# Swaps in an antibody Fv against a PPC domain-containing protein

Target, a PPC domain-containing protein from Candidatus Methanomethylicaceae: MKSVRTENLIIIRLDEGEEVISSLKAVAKDERINSAVIVSFVGALKHSELIVRKGVEKEIAPHVEAVGNGNLTILNGEPFVHLHVALGNDGGTWVGHLLKGVVDIFCEVAMLPMPFEARRSYDSSLAEKGVTVPFRLELG

Starting Fv (sequential numbering; H: marks heavy-chain residues, L: light-chain residues, and target residues are unprefixed): VH: QITLKESGPTLVKPTQTLTLTCTFSGFGVFTDYSLYSWIRQPPGKALEWLALIDFADDKSNNPSLKSRLTVTKDTSKNQVVLTMTNMDPVDTATYYCARGNYWIPFNYWGQGTLVTVSS VL: DIQMTQSPSSLSTSVGDRVTITCRASQGINKQLAWYQQKPGKAPKLLIYEASTLASGVASRFSGSGSGTDFTFTISSLQPEDVATYFCQQHLGMRFTFGQGTKLEIK

Backbone model:
């Protein structure tokens, strides 16, 4: 993995065998980022797991082409990566929340840091309503 | 696939502290929204949930045992650890570790380890 | 906390018969209920979650229904390998409770 910080962006190359979510969390820690927009995620994955709908996880073992975007926030004082992807190959297309992605060849990421902390917290009212992911983004 | 294995003592004396370790292997063990739990089952009896720790180190304990239980997670060692204080013969049970997430409870279980509490 | 009352406590029936087990929550849990199968000497196996969703790899003869406080688990045609103890479990929030179990036997 290699990253470069410009005035407005952090440009990241993820190399083969690296895991997307943990790598982006590591960059956020190293660059002391408390919130960012993940503007661009492009590349390929050779093993992936994502949430495709409420209550359904999909594990995809073959190579996929990948595009995505999302955000990075703070949950319990640690970086939290919320990245949605579209993954595709000859066998199909899958869209959802990326839980784990092992890079094939490389992936390229652009993040736009924001000058404030964006936090997530557990929201018991959402959980009582049966919301699958009861973590609310807090701004302010 | 995710696999789990409990390890620790199989015999404990009354009043001692039990420490059990769950070791994980496989793809996607420590991902967002995951829950890691300990469940026990006395011989011939019902399952009893003990405690959990989630992906973000939030914890929840069975209220009837709350002061006796501590759960910790070390993702670098692929481990979740249960500590249970002041063991009593009524705590004799098979102890399981289990993994799920916020919408699919306990879809992965260890094989279980029988812990006998006796003099 | 949410108490789960499961019935019957035991059931003996014949291969090919329809099996019905019920579970009642002490308060509303929406559809946040799971069903587990446990064979002697084995860890439990998740069969159903969110009241009616079959877990991956689970045979279609297993089904669940219900919402709120009253839930039903059904085996449409009992097979010899279905001899086990069955548990319900509420999974609303971060505190879990199990039913007392139903021991299923073949006559």
């Amino acid at each position: 993995m290699k990253s470069v910080r410009t005035e407005n962006l952090i440009i990241i190359r993820l190399d083969e065998g690296e895991e997307v979510i943990s790598s982006l969390k590591a960059v956020a820690k190293d660059e002391r980022i408390n919130s960012a927009v993940i503007v661009s995620f492009v590349g390929a994955l050779k093993h992936s797991e994502l949430i495709v709908r409420k209550g359904v996880e999909k594990e995809i073992a073959p190579h996929v082409e990948a595009v995505g975007n999302g955000n990075l926030t703070i949950l319990n004082g640690e970086p939290f990566v919320h990245l949605h992807v579209a993954l595709g190959n000859d066998g199909g297309t899958w869209v959802g929340h990326l839980l784990k992605g092992v890079v094939d060849i490389f992936c390229e990421v652009a993040m736009l840091p924001m000058p404030f902390e964006a936090r997530r917290s557990y929201d018991s009212s959402l959980a009582e309503k049966g919301v699958t992911v009861p973590f609310r983004l807090e701004l302010g | 696939q995710i696999t789990l294995k409990e390890s620790g003592p199989t015999l404990v004396k009354p009043t001692q502290t039990l420490t059990l370790t769950c070791t994980f292997s496989g793809f996607g063990v420590f991902t967002d929204y995951s829950l890691y739990s300990w469940i026990r089952q006395p011989p011939g009896k019902a399952l009893e949930w003990l405690a959990l720790i989630d992906f973000a180190d939030d914890k929840s304990n069975n209220p009837s045992l709350k002061s006796r239980l501590t759960v910790t997670k070390d993702t670098s060692k692929n481990q979740v650890v249960l500590t249970m204080t002041n063991m009593d013969p009524v705590d004799t049970a098979t102890y399981y570790c289990a993994r799920g997430n916020y919408w699919i409870p306990f879809n992965y279980w260890g094989q279980g380890t029988l812990v006998t509490v006796s003099s | 906390d949410i108490q789960m009352t499961q019935s019957p406590s035991s059931l003996s029936t014949s291969v090919g018969d329809r099996v019905t087990i019920t579970c009642r929550a002490s308060q509303g849990i929406n559809k946040q209920l799971a069903w587990y199968q446990q064979k002697p000497g084995k860890a439990p196996k998740l069969l159903i979650y969110e009241a009616s969703t079959l877990a991956s790899g689970v045979a279609s003869r297993f089904s669940g229904s219900g919402s709120g406080t009253d839930f039903t688990f059904t085996i449409s045609s009992l097979q010899p390998e279905d001899v086990a103890t069955y548990f319900c479990q509420q999974h609303l929030g971060m505190r879990f409770t199990f039913g007392q179990g139903t021991k299923l036997e073949i006559k």

All structures here are modelled, so every binding effect is a prediction, not a measurement.

## Trial 1: H:W103M and L:L92F

Problem: H:W103 in CDR-H3 rests against I51, G55 and T132, and L:L92 in CDR-L3 against E128. Is the predicted effect of these swaps on affinity positive, negative, or null?

Solution: Positive, and this design becomes the parent. H:M103 meets K54, G55, G130 and T132, L:F92 stays on E128, and H:R99 gains a salt bridge to E57. Neither swap can be credited alone.

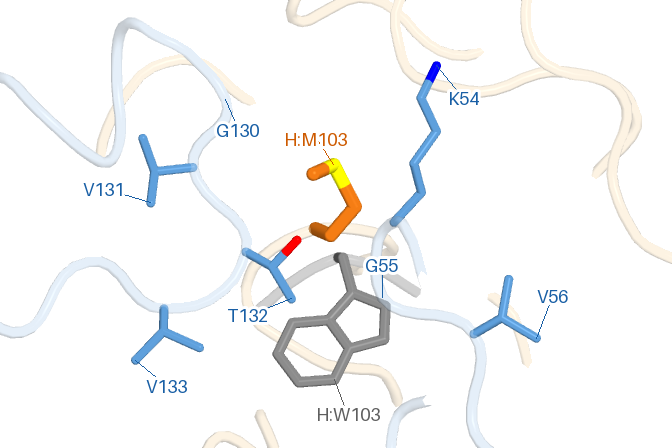
H:W103M, old side chain gray and new orange, with target residues including K54, G55, G130 and T132 in blue. These views use one predicted model apiece and draw its polar contacts as dashes; the text counts only contacts that most of the models share.

## Trial 2: H:S60H and L:Y49E

Problem: H:S60 in CDR-H2 has no lasting target contact, and framework residue L:Y49 grazes K54 and V56. Should these swaps go into affinity maturation?

Solution: Yes; they are predicted to boost binding, and both join the parent. H:H60 reaches Y122, and L:E49 forms a salt bridge with R53. Ring packing, charge pairing or both may help.

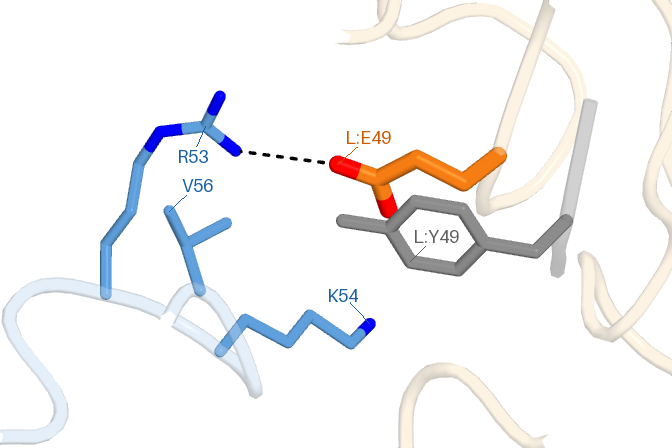
L:Y49E with target residues R53, K54 and V56.

## Trial 3: H:I104L

Problem: H:I104 in CDR-H3 lies against G55 and V56. Does leucine leave affinity intact?

Solution: No, predicted affinity drops, and the parent stays. Leucine touches the same residues, but H:H60 loses Y122, H:M103 loses V133, and H:D32 loses its hydrogen bond to H97. The different branching may subtly alter the wider fit.

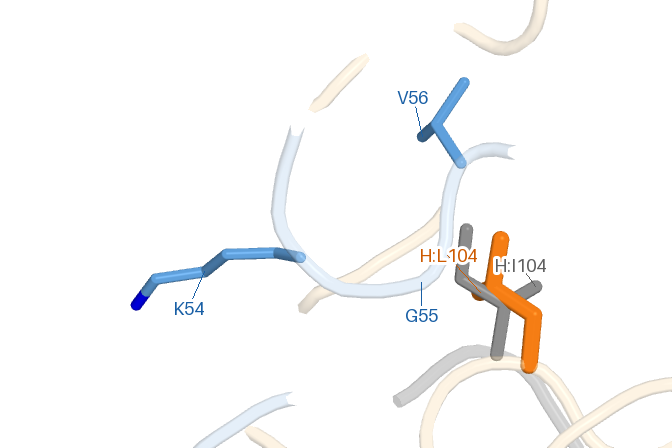
H:I104L with target residues K54, G55 and V56.

## Trial 4: H:M103W

Problem: H:M103 in CDR-H3 contacts K54, G55, T132 and V133. Would you rate a return to tryptophan as positive, negative, or null for affinity?

Solution: Positive, by prediction, and this becomes the parent. Tryptophan keeps those contacts and adds I51, probably because its broad ring fills the site better. This hints that L:L92F drove the gain in trial 1, though the background differs.

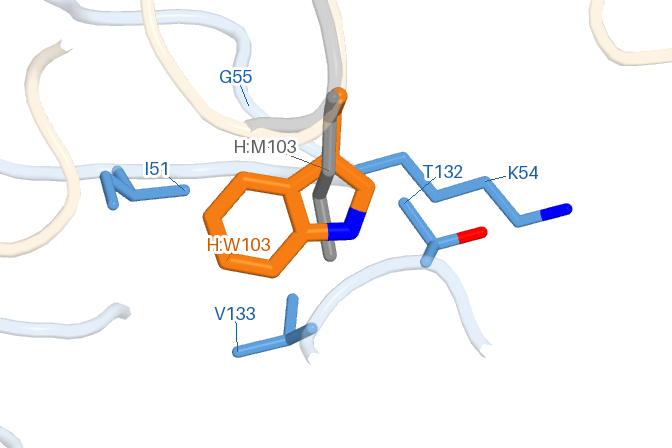
H:M103W with target residues I51, K54, G55, T132 and V133.

## Trial 5: H:D32E and L:F92Y

Problem: H:D32 in CDR-H1 nestles against F80, H97 and L99, hydrogen-bonding to H97. L:F92 now touches K129 and G130. Should you prioritize these swaps?

Solution: No, keep the parent; predicted binding falls sharply. H:E32 retains the H97 bond and adds bonds to K25 and the V81 backbone, but stops packing against H97 and L99. L:Y92 hydrogen-bonds to the K129 backbone. The added polar contacts may not repay the lost packing and the cost of shedding water.

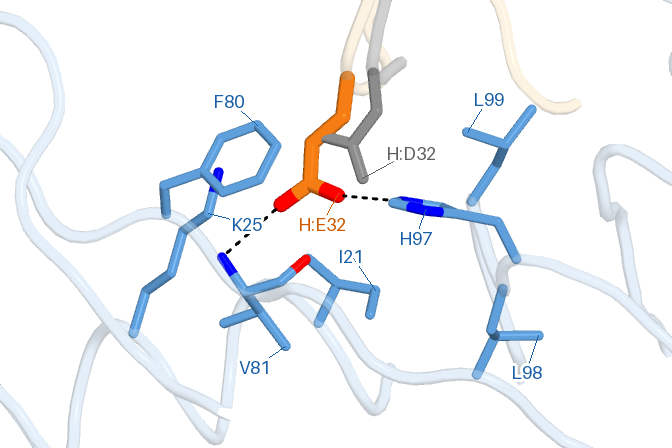
H:D32E with target residues including K25, F80, V81, H97 and L99.

## Trial 6: H:F55Y

Problem: H:F55 in CDR-H2 sits among L75, F80 and F135. Is tyrosine's effect on affinity positive, negative, or null?

Solution: Negative, as modelled, so the parent stands. Tyrosine hydrogen-bonds to K25 and keeps F80 but leaves L75 and F135. Its hydroxyl probably draws the ring away from this hydrophobic patch.

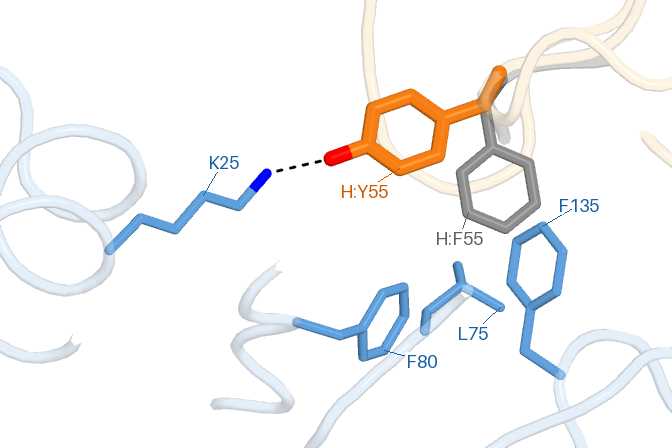
H:F55Y with target residues K25, L75, F80 and F135.

## Trial 7: H:S34R and H:R99L

Problem: H:S34 in CDR-H1 only brushes E57, while H:R99 in CDR-H3 forms a salt bridge with it. Should this pair go into affinity maturation?

Solution: No; it is predicted to undermine binding and is dropped. H:R34 takes over the salt bridge, and H:L99 finds no stable partner. Supplying the charge from another loop may not be equivalent, although the swaps are not separated here.

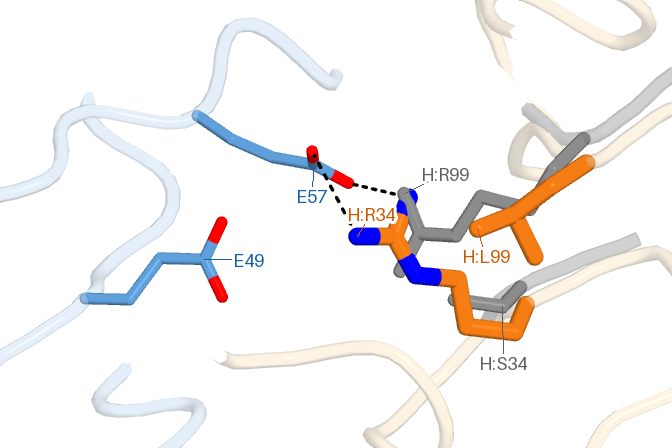
H:S34R and H:R99L with target residues E49 and E57.

## Trial 8: H:D54Y and L:G93E

Problem: H:D54 in CDR-H2 skims F135, and L:G93 in CDR-L3 skims A127. Do these swaps leave affinity intact?

Solution: No, computed affinity drops steeply, and the parent stays. H:Y54 leans on F135, L:E93 makes no lasting contact, and H:D32 loses H97 and L99. The bulky ring or the loss of a flexible glycine may disturb the fit, but the contacts cannot say which.

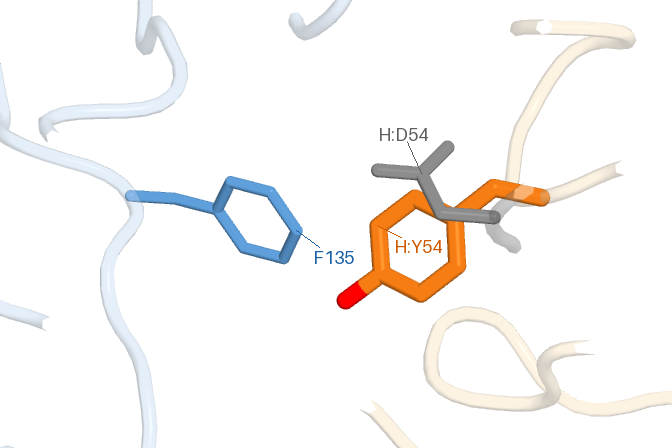
H:D54Y with target residue F135.

## Trial 9: H:Y33T and H:I104Q

Problem: H:Y33 in CDR-H1 presses against F80, H97 and V133, while H:I104 now only grazes K54, G55 and V56. How would you rate this pair for affinity: positive, negative, or null?

Solution: Strongly negative, by prediction, so neither swap is kept. The antibody cannot be placed reliably on the target, leaving the new contacts unknown. Losing the aromatic ring is a plausible cause, but the polar glutamine may contribute.

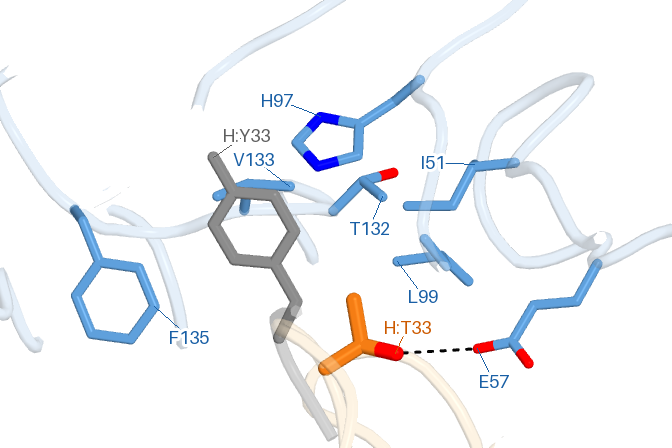
H:Y33T with target residues including I51, H97, V133 and F135.

## Trial 10: H:G28R

Problem: H:G28 in CDR-H1 makes faint contact with E49 and K100. Does arginine here deserve priority?

Solution: No; expected binding falls, and glycine stays. Arginine lies against K100, while neighboring H:F27 loses H47, S48 and E49. Added bulk and a positive charge beside lysine may displace the loop.

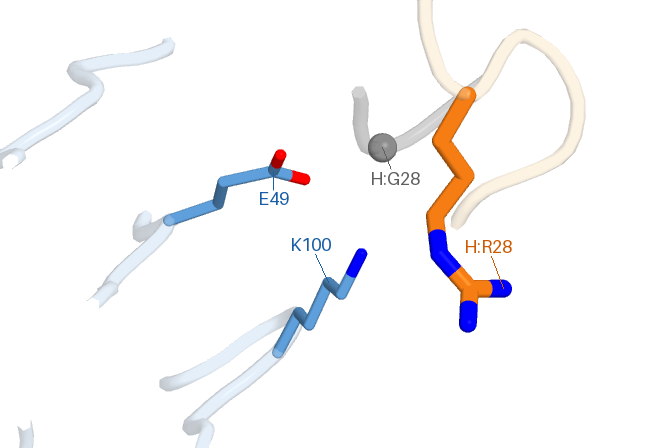
H:G28R with target residues E49 and K100.

## Trial 11: L:E49Y and L:F92Y

Problem: In this parent, framework residue L:E49 only brushes R53 and V56, while L:F92 in CDR-L3 contacts K129 and G130. Is the effect of these tyrosines on affinity positive, negative, or null?

Solution: Negative, as computed, and the parent stands. L:Y49 remains marginal, and L:Y92 again bonds to the K129 backbone. These contacts do not explain the drop. Both designs carrying L:F92Y fare worse, but neither isolates it.

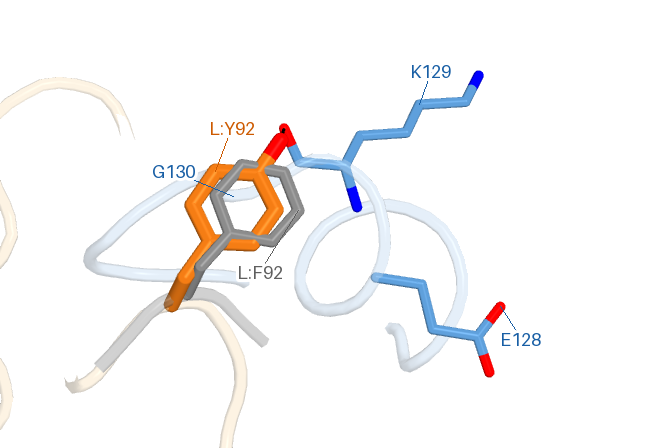
L:F92Y with target residues E128, K129 and G130.

## Trial 12: H:F27N and L:F92V

Problem: H:F27 in CDR-H1 covers H47, S48, E49, E59, K100 and V102, and L:F92 meets K129 and G130. Do these swaps belong in affinity maturation?

Solution: No; they are predicted to undermine binding severely and are discarded. The antibody shifts on the target, H:N27 holds no lasting contact, and L:V92 touches E128 instead. A small polar side chain probably cannot replace the H:F27 ring, though valine may share the blame.

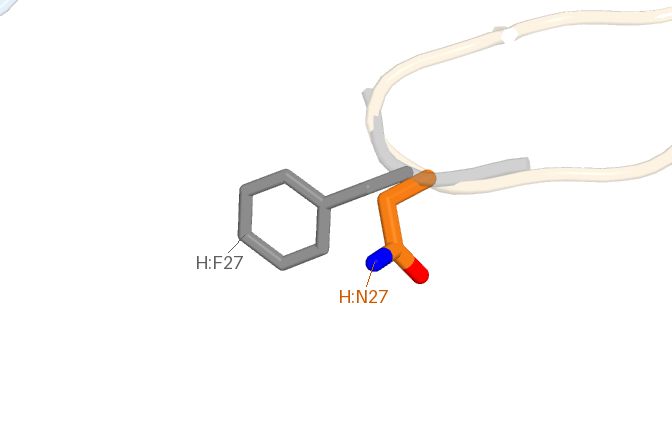
H:F27N, with the old binder laid onto the new pose and no target residue near enough to draw.

## Trial 13: H:F27L and H:N101Y

Problem: H:F27 occupies the same patch, and H:N101 in CDR-H3 hydrogen-bonds to E57 and the G55 backbone. Does affinity survive these swaps intact?

Solution: No, predicted affinity drops greatly, and the parent remains. Leucine merely skims the patch, suggesting that hydrophobicity without the ring's reach is insufficient. H:Y101 keeps a bond to E57 but loses G55, so either swap could be costly.

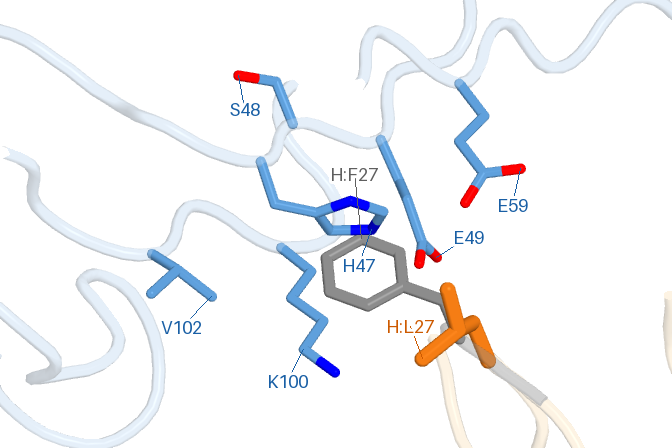
H:F27L with target residues H47, S48, E49, E59, K100 and V102.

## Trial 14: H:R99M

Problem: H:R99 in CDR-H3 pairs its charge with E57. Would you rate methionine as positive, negative, or null for affinity?

Solution: Negative, the model predicts, so arginine stays. Methionine is long but uncharged and makes no persistent target contact. The lost salt bridge is the likely cost, consistent with trial 7 if the charge must come from this position.

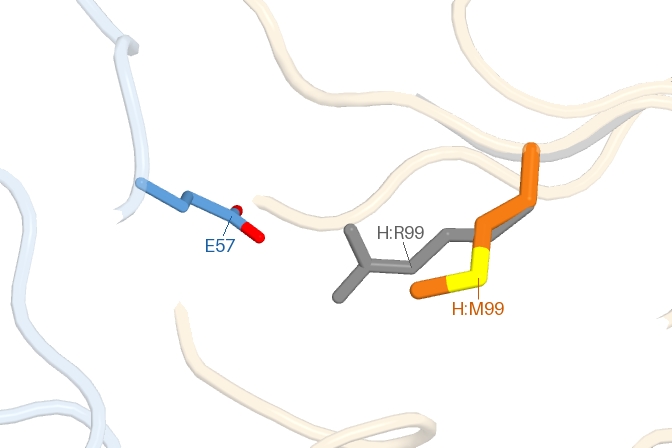
H:R99M with target residue E57.

## The resulting design

The best design comes from trial 4. It differs from the start by H:S60H, L:Y49E and L:L92F, is predicted to bind far better, and has a confidently modelled interface.

Its sequence: VH: QITLKESGPTLVKPTQTLTLTCTFSGFGVFTDYSLYSWIRQPPGKALEWLALIDFADDKHNNPSLKSRLTVTKDTSKNQVVLTMTNMDPVDTATYYCARGNYWIPFNYWGQGTLVTVSS VL: DIQMTQSPSSLSTSVGDRVTITCRASQGINKQLAWYQQKPGKAPKLLIEEASTLASGVASRFSGSGSGTDFTFTISSLQPEDVATYFCQQHFGMRFTFGQGTKLEIK

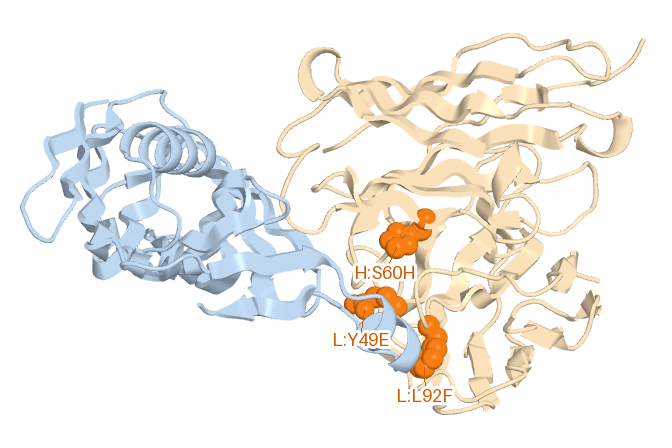
The whole final complex, target pale blue and binder pale orange, with side chains that differ from the start as orange spheres.

## What this target wants

The predictions favor an interface carried by heavy-chain aromatics: H:F27 on the patch around H47 and V102, H:Y33 against F80 and H97, H:F55 among L75, F80 and F135, and H:W103 spanning I51 to V133. Single swaps support H:F55 and H:W103 most directly.

Around these rings, they favor well-placed polar partners: short H:D32 for H97, positive H:R99 for E57, and compact H:N101 for G55 and E57. H:H60 near Y122, L:E49 near R53 and L:F92 near K129 accompany improvements, though none is tested alone.

They disfavor shrinking the rings, adding a hydroxyl at H:F55, removing the charge at H:R99, placing arginine at H:G28, or changing the branching at H:I104. In these models, a new hydrogen bond or salt bridge is a poor trade when it costs existing packing.